Engineer: The target is a SET domain-containing protein, with this sequence: MLLTNTKIGPSKINGIGLFANQFIPKGTVIWKFHSGFDIKIDKNELAKLPETTKECFLKYAYLNPDTNKYILCLDDARFFNHSDDPNCIDETPEEENEGITFAARDIQQGEELTSDYRKYDADYDYKMSIP

The starting minibinder is: GFDFAREFAILLAEWLQIMEQATDSESPEALIERLEGNRRRTAVLYGKIEAPGATDEELSAAFDDGERWRAIIAAYLERERQQ

This is the structural model for those sequences.
């Protein structure tokens, strides 16, 4: 669940991107998993969806390496793009099985928000191999 | 009570259908326009999570039931295909 003011738009990285719609100071929590909002599914249930729907789901979901469950954000957070030099940091608090995302530095309004998928998505190699 | 898990699963199913139908030739701007209604309805439903009587634990239990929300998504997609 996004906790800051954001917009979506065309990305120079890939497809649709997520953008700051306010100044975001370093250390601000930008996104946090919300158990009453964000979707969590195991591989067996995901496999029961039609193949083209499953492929679309997998493109925008992440795979938690500790739980082996897919997470799909229901808000614009699903449009976070990957960067090798991201402006956001991802961490997983011990009492919660899913992570939170912070501003790694001050982020100006209009900057694209990016994360390092390698920190939280066990499907990173798969996602980087598709267009 | 109001079934947030069902309503969010329906909105997710609609979103997946829109994204699945997107082509490589469709501009990001055009796709964002097609998503506008879905994103707006999702934001409205989101604001209702704070409704009296709902707790984070009750909402979590509903959303952690992957079989239930998958079944809702599959039923939605089947219904839309038949129209």

Analyst: All structures and outcomes here are computed predictions, with no binding measurements behind them.

Engineer: What does E20P do in the binder's first helix?

Analyst: It is predicted to destabilize the complex. E20 hydrogen-bonds to target T52 and T53, whereas proline only rests against target C56. Losing those bonds probably matters, and proline may also strain the helix. The starting design remains the baseline.

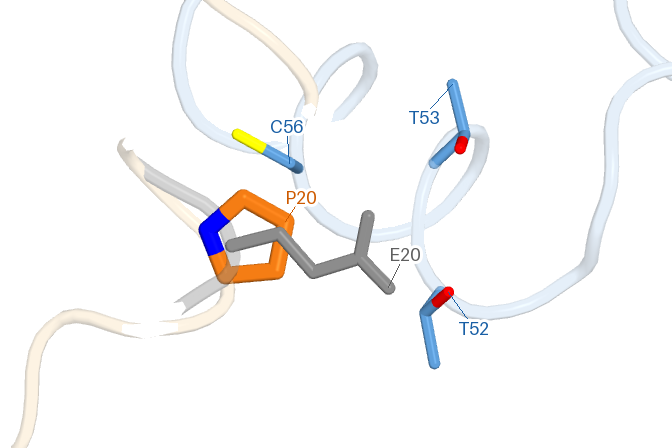
E20P with target T52, T53 and C56, showing the old side chain in gray, the new one in orange and target residues in blue. Throughout, dashed lines are the polar contacts of just the one model drawn; only those that persist from model to model count as bonds in the text.

Engineer: And F63Y, in the third helix?

Analyst: Predicted binding is essentially unchanged. Both rings lie against target G36, and tyrosine also reaches target I39. The added hydroxyl seems tolerated without offering an advantage, so F63 stays.

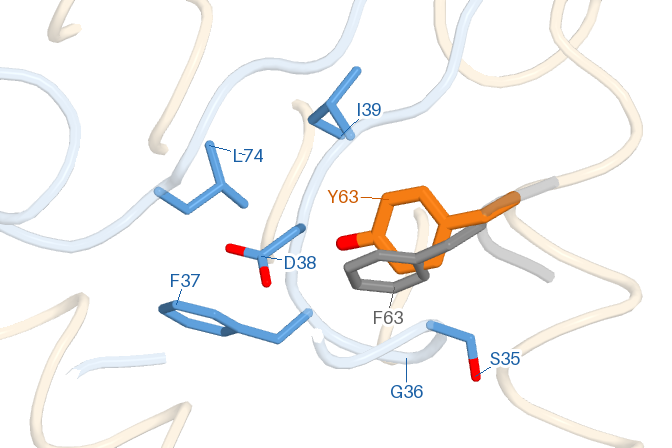
F63Y beside target residues S35 to I39 and L74.

Engineer: How does L12W fare in the first helix?

Analyst: It is a far poorer predicted binder. L12 nestles among the hydrophobic target residues I39, L72 and L74. The mutant cannot be placed reliably, so its contacts are unknown, but tryptophan is plausibly too bulky for that space.

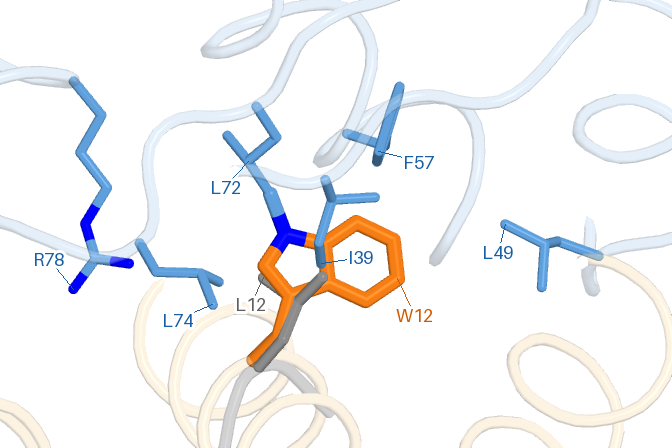
L12W amid target I39, L49, F57, L72, L74 and R78.

Engineer: What about M19Q, further along that helix?

Analyst: Predicted binding is much weaker. M19 lies against the ring of target Y60, and with glutamine no dependable arrangement of the complex emerges. The side chains are similar in length, which suggests that a polar amide is a poor substitute for methionine's greasy tip.

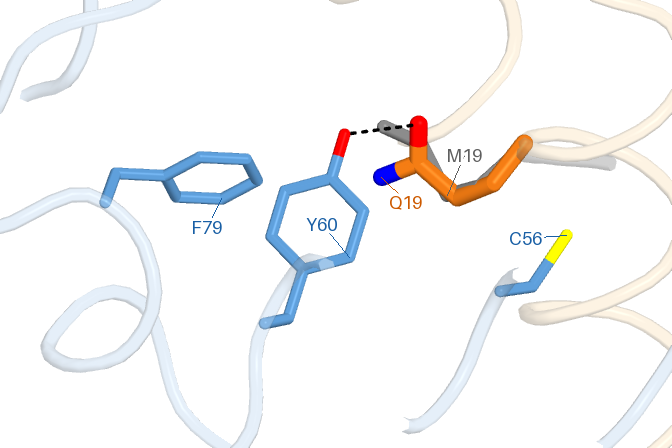
M19Q near target C56, Y60 and F79.

Engineer: What happens with L31Y in the second helix?

Analyst: This replacement is predicted to destabilize the complex severely. L31 makes a hydrophobic contact with target I16. The mutant's placement is too uncertain to describe, though a larger, rigid ring with a polar end may not fit there.

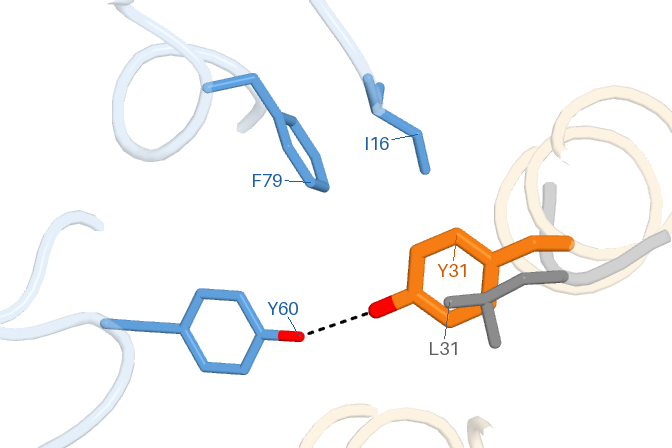
L31Y with target I16, Y60 and F79.

Engineer: And F8R, in the first helix?

Analyst: The mutant is a better predicted binder and becomes the baseline. F8 touches target F37 and L74. Arginine keeps those contacts and adds hydrogen bonds to the backbone of target S35 and G36. Its long stem apparently stands in for the ring while its tip engages the loop. Elsewhere, binder L45 gains contact with target F37, while binder L12 loses target L74.

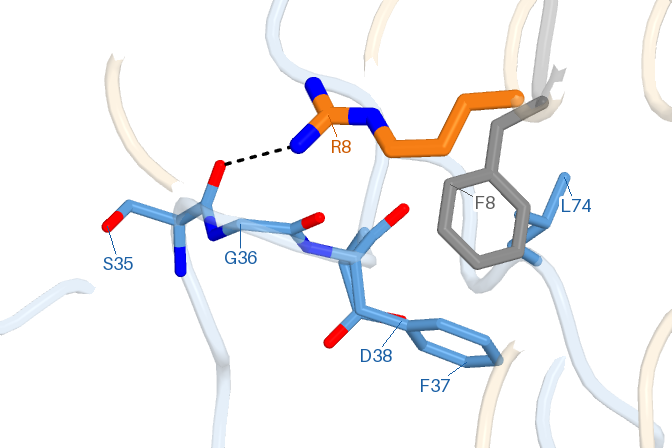
F8R alongside target S35, G36, F37, D38 and L74.

Engineer: With R8 in place, what does R70N do in the fourth helix?

Analyst: It leaves predicted stability about the same. R70 forms a salt bridge with target E45 and touches target L49, but sits near the like charge of target K48. Asparagine instead hydrogen-bonds to the backbone of E45. Giving up both an attraction and a repulsion may even out. R70 stays.

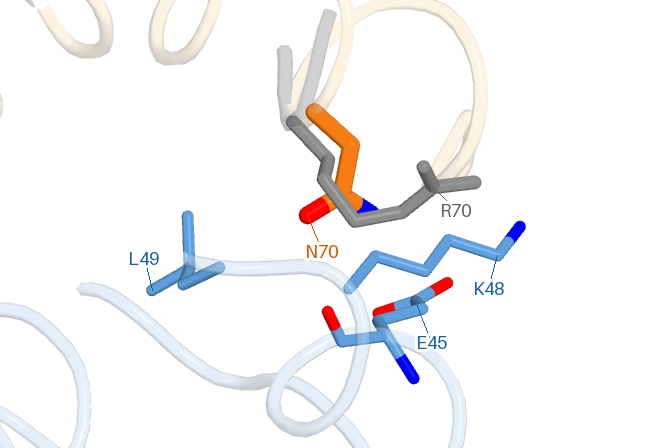
R70N facing target E45, K48 and L49.

Engineer: How about R39F in the second helix?

Analyst: Predicted binding is far weaker. R39 leans on target I8 and forms a salt bridge with target D76, which phenylalanine only grazes. The binder shifts, and its R8 loses the hydrogen bond to target S35. The charge pair probably helps hold the binder in position.

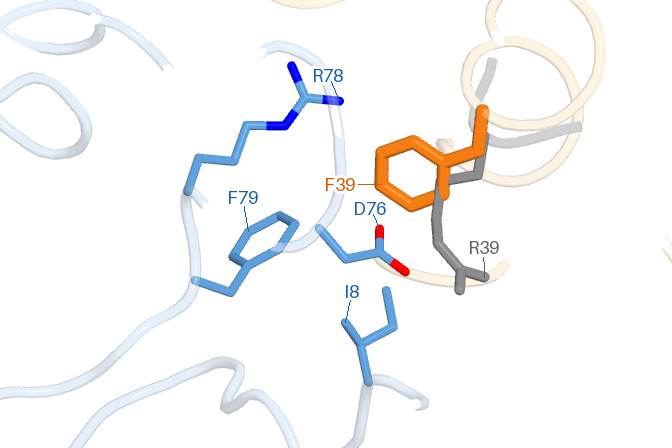
R39F with target I8, D76, R78 and F79.

Engineer: And I49V, in the same helix?

Analyst: It is an equally good predicted binder, near enough. Isoleucine and valine both contact target M1, H34 and F37, so the extra carbon appears dispensable. The baseline keeps I49.

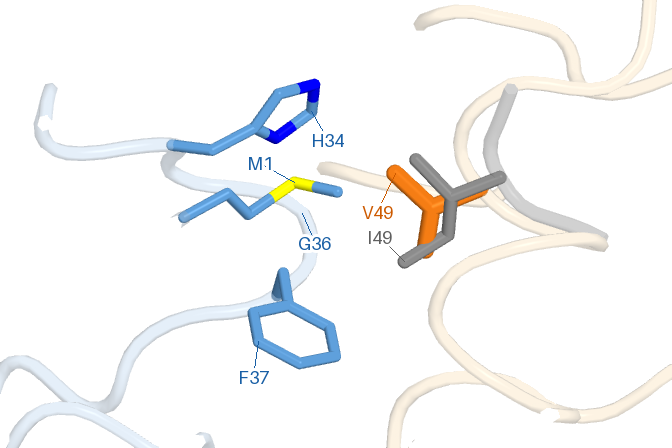
I49V near target M1, H34, G36 and F37.

Engineer: What does G66P do in the fourth helix?

Analyst: It is predicted to stabilize the complex and is carried forward. G66 only brushes target E45, whereas the backbone of P66 hydrogen-bonds to target N5. Binder I73 gains target L3, and binder R8 trades its bonds to target S35 and G36 for one to the backbone of target D38. Proline's rigidity may steer this helix toward the target's N-terminal segment.

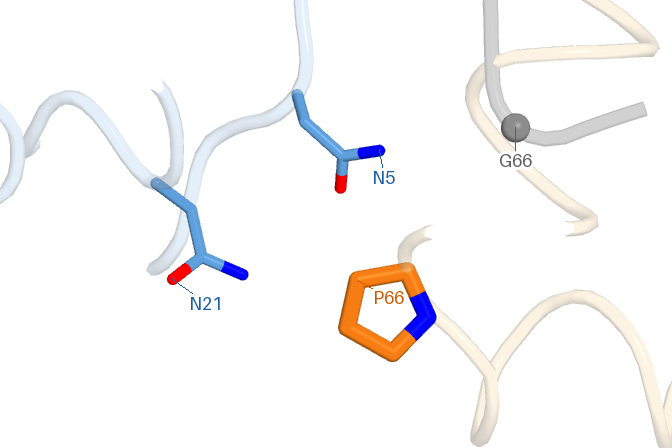
G66P near target N5 and N21, with the old binder superimposed on the new pose.

Engineer: What if that position changes again, with P66T?

Analyst: That gives a poorer predicted binder, so P66 stays. The bond to target N5 disappears, and threonine merely skims target E45, as glycine does. Binder I73 also loses target L3 and T4. This fits the idea that proline's constrained backbone sets the helix's position.

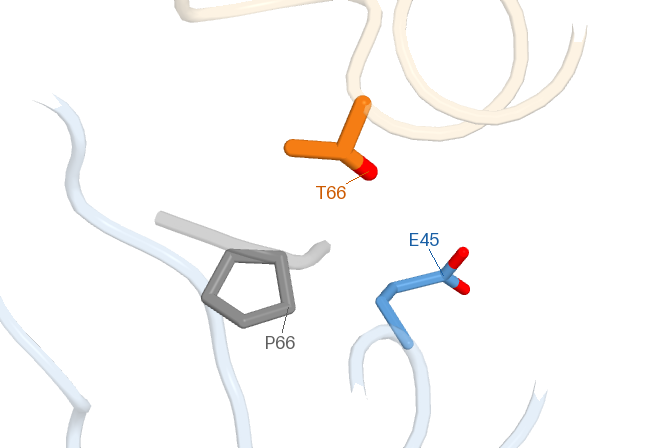
P66T near target E45, with the old binder overlaid on the new pose.

Engineer: How does R8Y compare with the baseline?

Analyst: Its predicted binding is much weaker. Tyrosine still touches target F37 and L74, but lacks arginine's contact with target I39 and its bond to the backbone of target D38, and the binder moves. Since phenylalanine also trails arginine, an aromatic ring seems unable to match a flexible donor that reaches the loop's backbone.

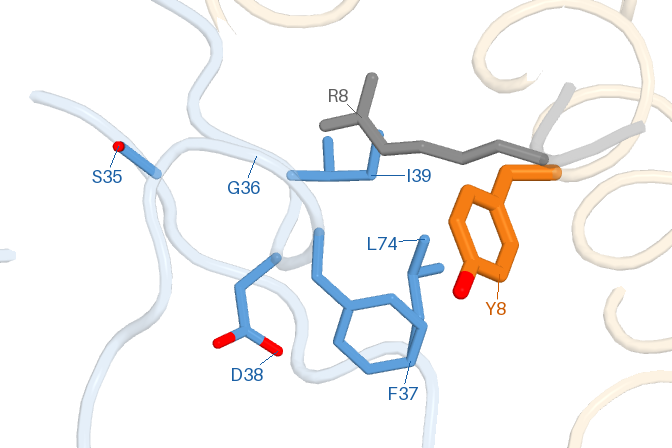
R8Y beside target residues S35 to I39 and L74.

Engineer: And M19I, in the first helix?

Analyst: It is predicted to destabilize the complex greatly. In this baseline M19 touches target Y60 and F79. Isoleucine keeps Y60 and picks up target C56 but misses F79, while binder E20 loses its bond to target T53. Taken with glutamine, this suggests that the site needs methionine's reach and flexibility as well as its hydrophobicity.

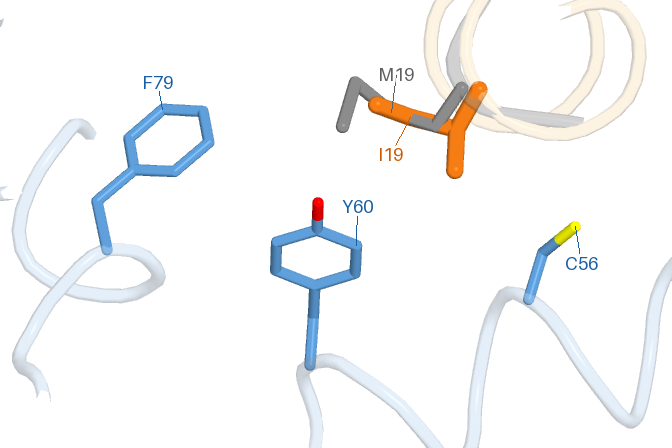
M19I among target C56, Y60 and F79.

Engineer: What about W15F, a helical turn away?

Analyst: Predicted binding hardly changes. Phenylalanine retains tryptophan's contacts with target Y60, R78 and F79, but not with target L72. Binder L12 takes up L72, and binder N38 gains a hydrogen bond to R78, which may compensate. W15 stays.

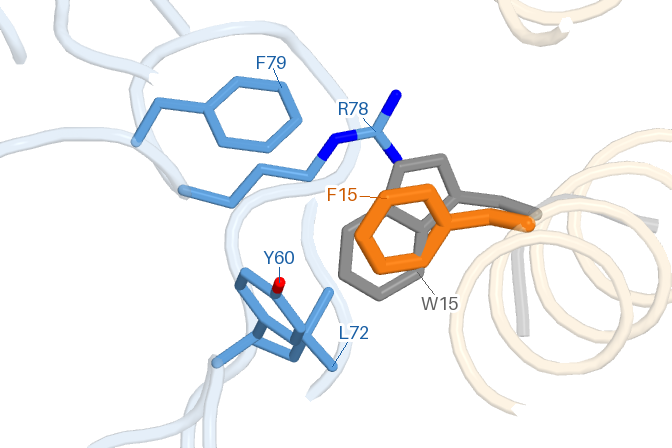
W15F with target Y60, L72, R78 and F79.

Engineer: What does E50M do in the second helix?

Analyst: Predicted binding is stronger, and this mutant becomes the baseline. Either side chain makes only glancing contact with target M1. Binder L12 regains target L74, and binder Y46 gains target D75 while losing a bond to the backbone of target L2. These contacts do not clearly explain the improvement.

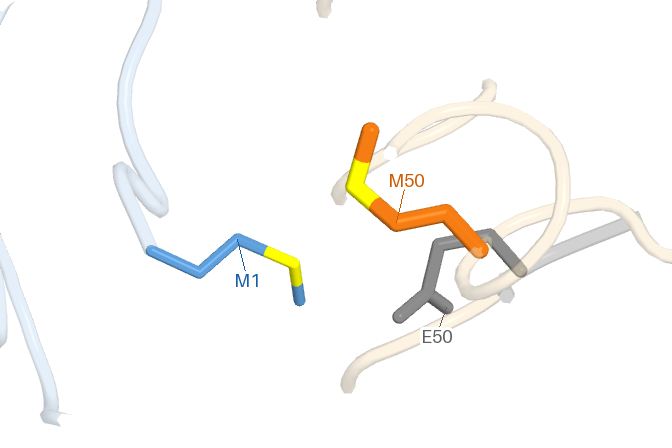
E50M next to target M1.

Engineer: And W15F with M50 present?

Analyst: The predicted effect is again neutral, and W15 is kept. The smaller ring holds target Y60, R78 and F79 and cedes target L72 to binder L12, although binder P66 loses its bond to target N5. Either aromatic side chain seems adequate.

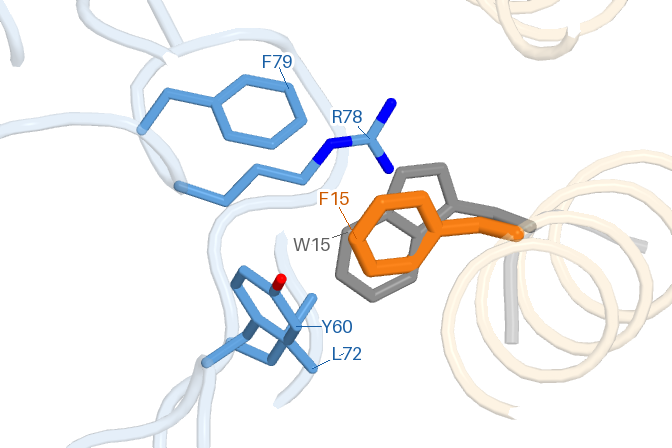
W15F in the M50 baseline, with target Y60, L72, R78 and F79.

Engineer: Which design comes out best overall?

Analyst: The one combining F8R, G66P and E50M, a far better predicted binder than the start, with a confidently modelled interface. Its sequence is: GFDFARERAILLAEWLQIMEQATDSESPEALIERLEGNRRRTAVLYGKIMAPGATDEELSAAFDDPERWRAIIAAYLERERQQ

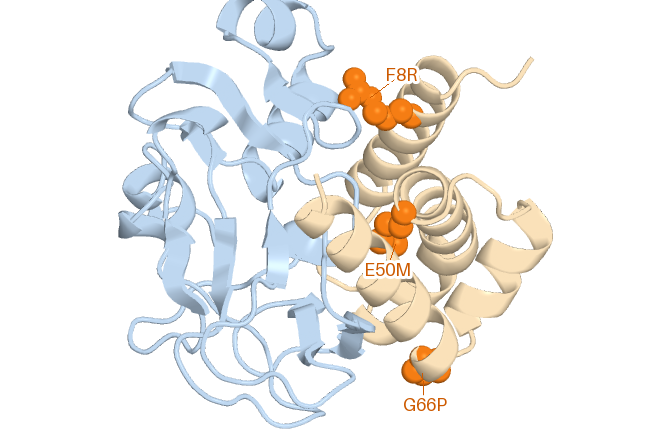
The whole final complex, with the target in pale blue, the binder in pale orange and side chains that differ from the start as orange spheres.

Engineer: So what does this target want from a binder?

Analyst: The predictions favor closely fitted hydrophobic side chains on the first two helices: leucine at binder position 12 against target I39 and L74, methionine at 19 against target Y60, leucine at 31 against target I16, and an aromatic ring at 15 against target Y60, R78 and F79.

Around these, they favor polar anchors: binder R8 bonding to the target backbone around F37 and D38, binder E20 bonding to target T53, and binder R39 pairing with target D76. They also prefer proline at binder position 66, with the fourth helix lying along the target's N-terminal segment, and methionine at 50, for unclear reasons. Binder positions 49, 63 and 70 tolerate the replacements tried.

In the binder, the predictions argue against large rings at 12 and 31, a polar or beta-branched residue at 19, aromatics in place of the arginines at 8 and 39, proline at 20, and glycine or threonine at 66.